# Side-chain changes in a minibinder against a TfoX N-terminal domain

Target, a TfoX N-terminal domain-containing protein from a Cytophagales bacterium (possibly just one domain of it): MTSPSEVLASIAEQQPDVYKLGKTFGNPCLKLVSTNKVPVMAREASIVLKLPQETINMLLKEEGNRMYIPMTGKPMKEWLEVPDTYAHRWEALIGEATAFIQTS

Starting minibinder, 72 residues: QFYFNIEPDDLKIFMEGLEERAKAMKNAKIKKKLEKAIKALGEAAKLALKANPKTAEIPDFYLKSIKKVLKQ

In silico complex, binder last:
Amino acid sequence: MTSPSEVLASIAEQQPDVYKLGKTFGNPCLKLVSTNKVPVMAREASIVLKLPQETINMLLKEEGNRMYIPMTGKPMKEWLEVPDTYAHRWEALIGEATAFIQTS
Amino acid sequence: QFYFNIEPDDLKIFMEGLEERAKAMKNAKIKKKLEKAIKALGEAAKLALKANPKTAEIPDFYLKSIKKVLKQ
């Protein structure tokens, strides 16, 4: 059972030309080496990813996925929280998030 | 030392959300503290965006200051 932060650390270790491990909003995250933009951050039992709205709309139909709400109490547009019940999908979603922020 | 990264569009949404929370705050003491911390964060964010227009790298202290006020 690999925690969200361990998944991110593993990805950064395996792809050091693309990602570096960092922190944002007090959470472990991946930063793109090229731009310092963040595609994903880890919470205790979930990851939070920047994704295209169409992808978010489809994923929100699945139980447990929800818009990320930071300390403001207001949902962050384009940021989806995906719980560890879907951990088997995280690497693919992180790849999609990465592609998204590279073209934004 | 420690930073948080936020793209300009996300920062706008985040700052608007903080301002809305401050406007809704009923405790006058906490409201004033929050407004001050939000202003400081906004000034730091402007400098961070000058240095990197693609994503602000803001000292984590400014975020921690807001978290402290909101815990009261």

The site ran from a target strand carrying K23 and T24, past F25 and the loop around N36 and K37, to K50, W79 and the long loop from P70 to E78. The binder laid its first strand alongside target T24 and set its first and third helices against target F25 and the long loop.

All structures and binding effects here came from computational prediction, not from experiments. Each trial was compared with the template, the best design up to that point.

## Trial 1: F14V, N52Q and L63F

Binder F14 lay against target F25, P70, M71 and T72, and L63 shared target F25 and M71 with it. Binder N52 only grazed target T35. With all three changed, predicted binding was greatly reduced, and no reliable complex emerged. Shrinking one side chain and enlarging another may have spoiled the hydrophobic fit, though the changes were not tested separately.

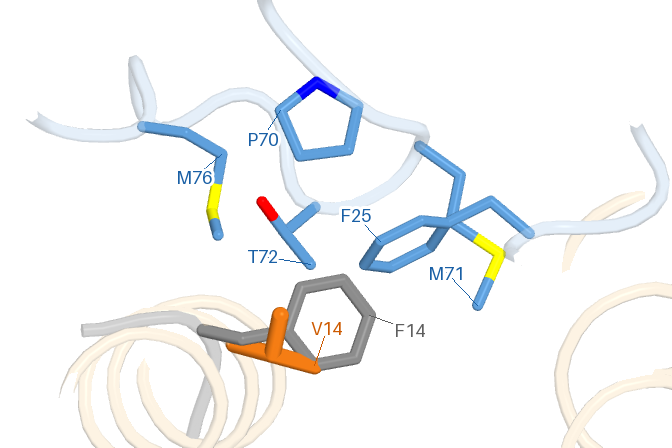
F14V by target F25, P70, M71, T72 and M76, with the old side chain gray, the new one orange and target residues blue. The close-ups each come from a single predicted structure, whose polar contacts are dashed; the text goes by what most predictions agree on, which may be fewer bonds.

## Trial 2: D10N, E16R and K54R

Binder D10 formed a salt bridge with target K50, hydrogen-bonded to W79 and touched M76, with the like charge of target E78 nearby. Binder E16 had no consistent partner, and K54 just reached target K37. This combination sharply reduced predicted binding and left the binder's placement uncertain. Asparagine keeps aspartate's shape without its charge, making the salt bridge a plausible casualty, but the arginines could also have contributed.

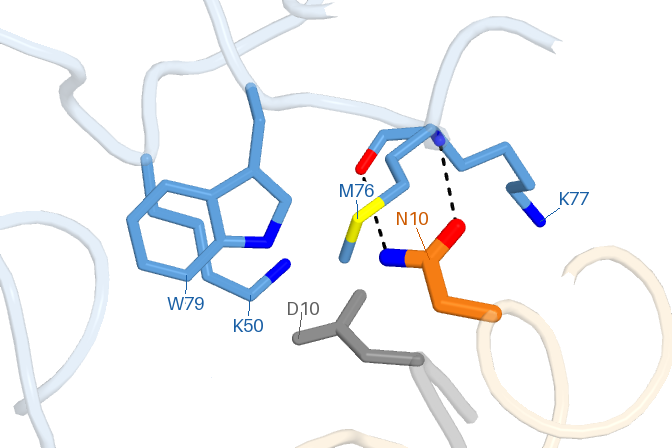
D10N with target K50, M76, K77 and W79.

## Trial 3: L18I

Binder L18, in the first helix, rested against target T72. Isoleucine reduced predicted binding. It still reached T72, while binder T55 lost target K37 and binder E57 lost target N36. Branching close to the backbone suits helices less well and may have nudged the binder, but the local contacts offered no explanation.

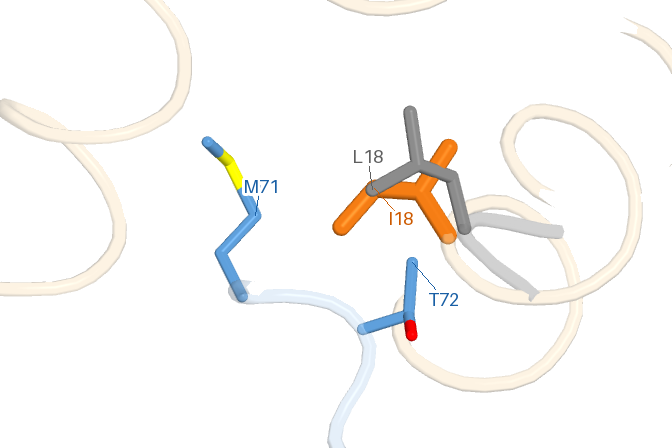
L18I beside target M71 and T72.

## Trial 4: F2E

Binder F2 sat just before the first strand, with no lasting hold on the target. Predicted binding improved with glutamate, and this design became the template. E2 brushed target K23, while binder N5 gained contact with target V38 and binder F14 with target M76. An acid near a lysine probably offered attraction that the ring could not.

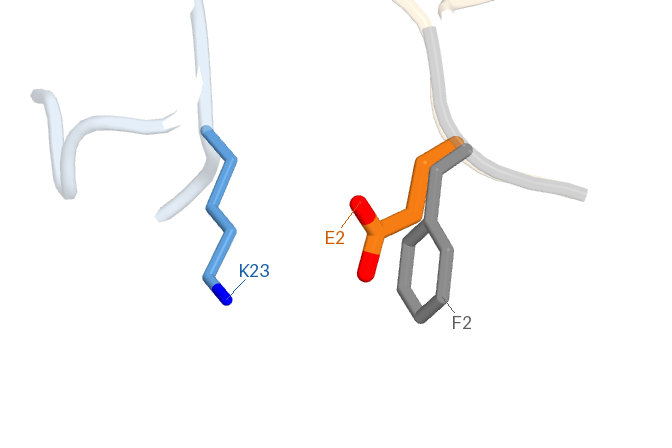
F2E and target K23.

## Trial 5: D10M

This change involved only binder D10, the partner of target K50, M76 and W79. The result was a large reduction in predicted binding, without a trustworthy bound structure. Methionine is neutral and a poor hydrogen-bond acceptor, so it presumably left the lysine and the tryptophan's indole NH unsatisfied.

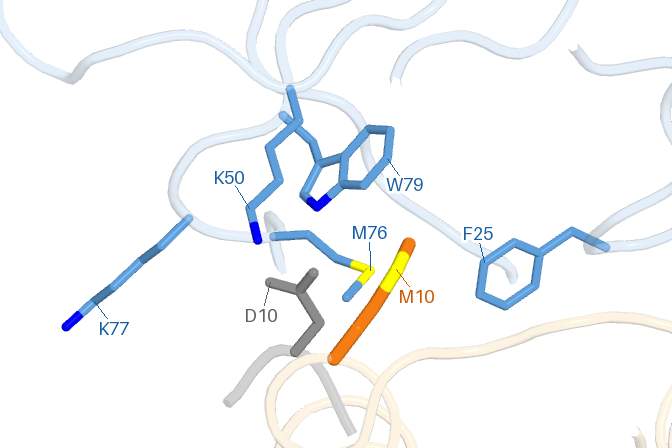
D10M among target F25, K50, M76, K77 and W79.

## Trial 6: D10Q

Here glutamine replaced the aspartate that linked the binder to target K50 and W79. Predicted binding was again greatly reduced. The binder adopted a different orientation, with Q10 against target K37 and V38 and hydrogen-bonded to the V38 backbone. A longer, neutral amide apparently could not hold the original arrangement, polar though it was.

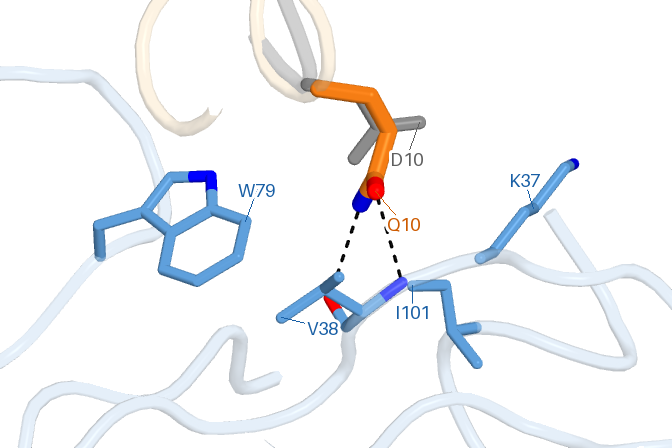
D10Q with target K37, V38, W79 and I101, the old binder superimposed on the new pose.

## Trial 7: E2T

The template's E2 made only glancing contact with target K23. Threonine in its place reduced predicted binding. T2 found no regular partner, and binder N5 and E7 lost close contact with target V38 and K50, respectively, although binder K67 gained a hydrogen bond to the target F25 backbone. This suggested that glutamate's charge or reach had mattered, beyond simply removing the phenylalanine.

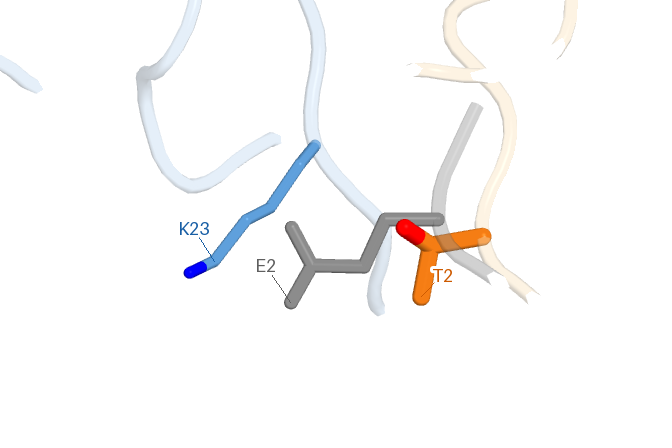
E2T near target K23.

## Trial 8: E2D, N52T and T55D

Binder E2 and N52 lightly touched target K23 and T35, respectively, while T55 leaned on target N36 and K37. Together these changes greatly reduced predicted binding, and the complex could not be modelled with confidence. Placing acids near target lysines was evidently not enough. Aspartate might have been too short at position 2 or costly to bury at 55, but no single change could be blamed.

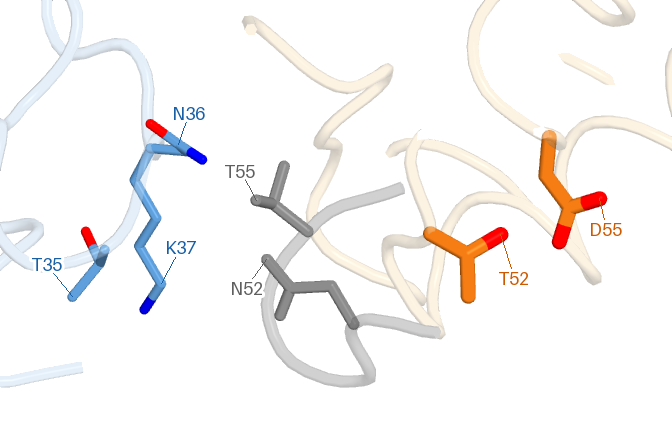
T55D and N52T by target T35, N36 and K37, with the variant overlaid on the template's pose.

## Trial 9: D60F

Binder D60, in the third helix, had only marginal contact with target G26. Phenylalanine brought a steep reduction in predicted binding, with no dependable docking. So faint a contact did not explain the loss. The ring may have crowded the target backbone, or the charge may have helped near this lysine-rich surface.

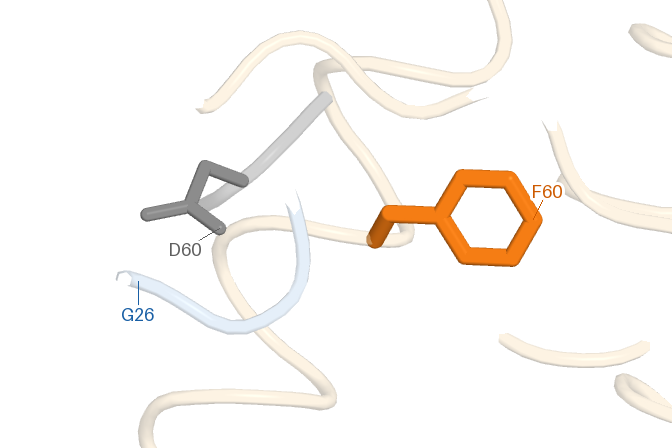
D60F by target G26, with the variant overlaid on the template's pose.

## Trial 10: T55H

Binder T55 sat in a loop against target N36 and K37. With histidine there, predicted binding was reduced. H55 nevertheless kept both contacts and added a hydrogen bond to the N36 backbone. Elsewhere, binder I13 gained target K77 and binder F4 lost target T24. Accommodating the larger side chain may have disturbed the first strand, offsetting the new bond.

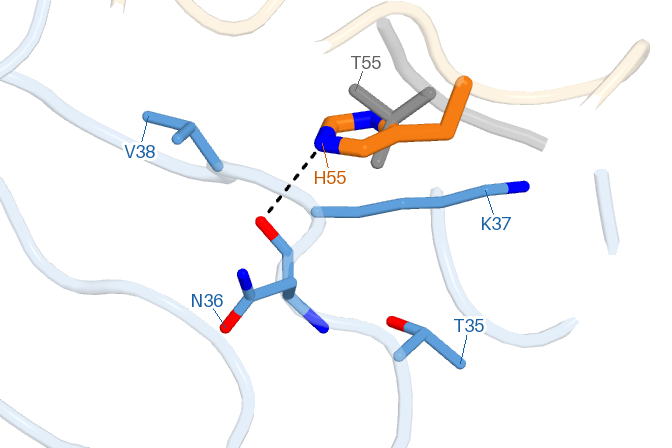
T55H with target T35, N36, K37 and V38.

## Trial 11: F4N

Binder F4, in the first strand, had started out against target T24 and F25. Asparagine improved predicted binding and was carried forward along with E2. N4 touched target K23 and T24 and hydrogen-bonded to the backbone of F25 and G26.

Binder N5 gained a backbone-to-backbone hydrogen bond with target K23, binder D60 formed a salt bridge to that lysine, and binder R21 settled against target T72. In exchange, N5 lost its links to target N36 and V38, and binder E7 its salt bridge to target K37. The small amide probably satisfied backbone groups that a ring could only cover, allowing the strands to pair more fully.

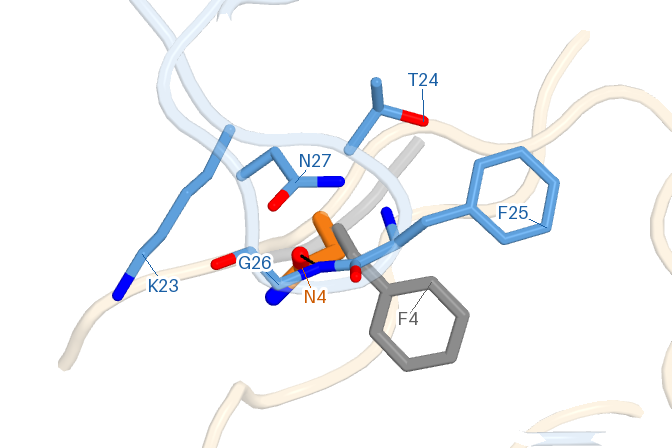
F4N alongside target K23, T24, F25, G26 and N27.

## Trial 12: E2K, I13L and F14W

By now binder E2 formed a salt bridge with target K23. Binder I13 touched target M76 and K77, and F14 occupied the patch of target F25, P70, M71 and T72. The three changes reduced predicted binding. L13 kept the same partners and W14 added target M76 to those of F14, but K2 had no stable contact and binder T55 lost target N36. Reversing the charge beside K23 was a likely cause, though it was not isolated.

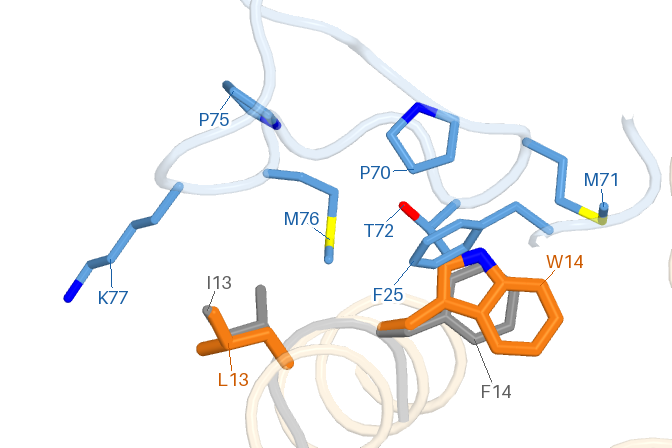
F14W and I13L with target F25, P70, M71, T72, P75, M76 and K77.

## Trial 13: N5F, E7S and D10E

Binder N5 hydrogen-bonded to target K23, T24 and K31. Binder E7 touched target K37 and shared the K50 salt bridging with D10, which also contacted target M76 and W79. Predicted binding was severely reduced, and the binder shifted. F5 only skimmed target T24 and S7 had no persistent partner, whereas E10 kept the bonds to target K50 and W79. The damage therefore seemed more likely to lie at positions 5 and 7, although the longer acid could have contributed to the shift.

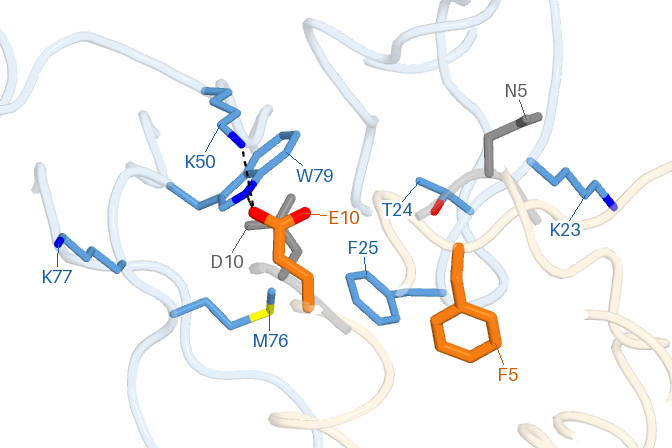
D10E and N5F with target K23, T24, F25, K50, M76, K77 and W79.

## Trial 14: D10R, I13L and E20Y

Binder D10 and E20 formed salt bridges with target K50 and K74, respectively, and I13 lay against target M76 and K77. The variant showed greatly reduced predicted binding and no credible binding mode. It removed two acids and put a positive charge where it would face K50, an electrostatic mismatch that probably accounted for much of the loss.

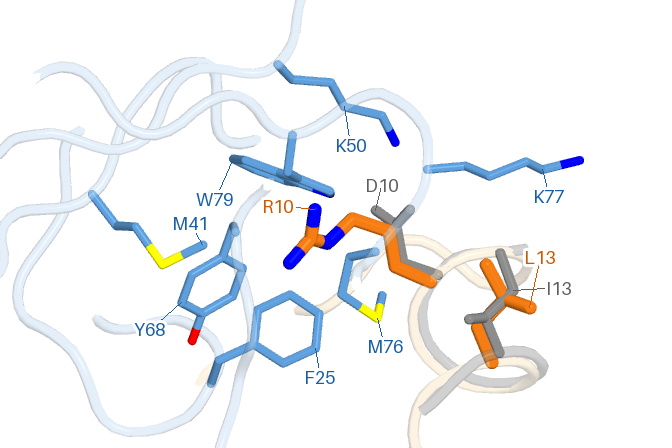
D10R and I13L with target F25, M41, K50, Y68, M76, K77 and W79, the variant overlaid on the template's pose.

## Trial 15: I13E, E19R and K54R

Binder I13 contacted target M76 and K77, E19 did not engage the target, and K54 only fringed target K37. This set improved predicted binding, and all three changes entered the template. E13 retained both contacts and added a hydrogen bond to the K77 backbone. R54 lay along target T35 and K37, while R19 remained unengaged. Binder E7 recovered its salt bridge with target K37, and binder N5 lost its close packing with target K31. Glutamate's polar tip and arginine's reach could both have helped, but their shares could not be separated.

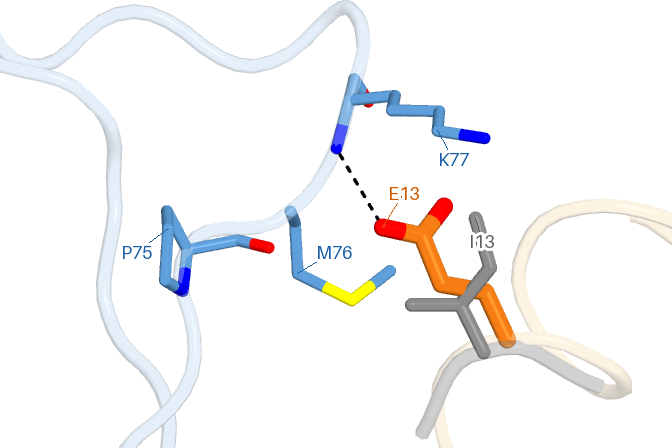
I13E beside target P75, M76 and K77.

## Trial 16: R21I

Binder R21 hydrogen-bonded to the backbone of target M71 and rested against T72. Isoleucine caused a large reduction in predicted binding, leaving no well-defined complex. Short and nonpolar, it could not donate that bond, which may have been needed to secure the helix against the loop.

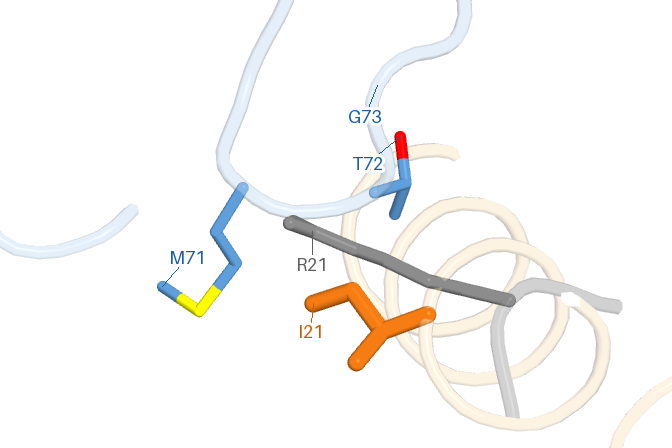
R21I by target M71, T72 and G73, with the variant overlaid on the template's pose.

## The final design

The best design overall came from trial 15 and carried F2E, F4N, I13E, E19R and K54R. Its predicted binding was greatly improved over the start, and its interface was modelled with confidence.

Final sequence: QEYNNIEPDDLKEFMEGLRERAKAMKNAKIKKKLEKAIKALGEAAKLALKANPRTAEIPDFYLKSIKKVLKQ

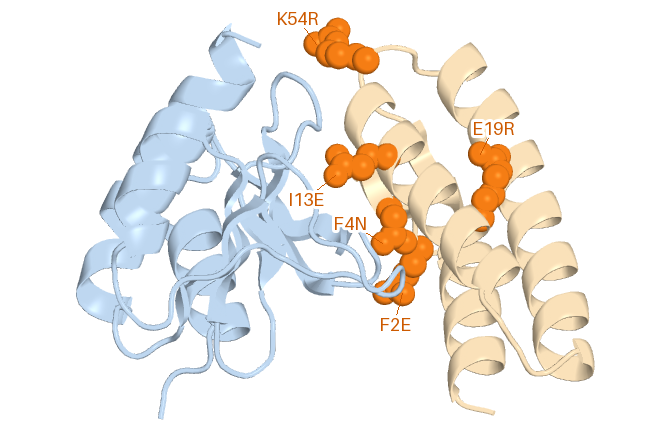
The final complex, with the target pale blue, the binder pale orange and side chains that differ from the start as orange spheres.

## What the target wanted from a binder

The predictions favored a hydrophobic center ringed by polar partners. Binder I6, F14, L18, L63, I66, K67 and L70 covered target F25 and P70 to T72. Around them, binder D10 engaged target K50 and W79, and every variant that replaced it fared far worse. Acids faced other target lysines too: E2 and D60 at K23, E7 at K37 and K50, and E20 at K74.

The target's backbone offered further holds, favoring a small amide at binder position 4, strand pairing through N5, and a long hydrogen-bond donor at 21. E13 and R54 were favored only as part of a group.

The predictions argued against a neutral residue at binder position 10, threonine at 2, isoleucine at 18 or 21, and bulky rings at 4, 55 or 60. Positive charges facing target K23 or K50 also looked unfavorable, though they were tried only in combinations.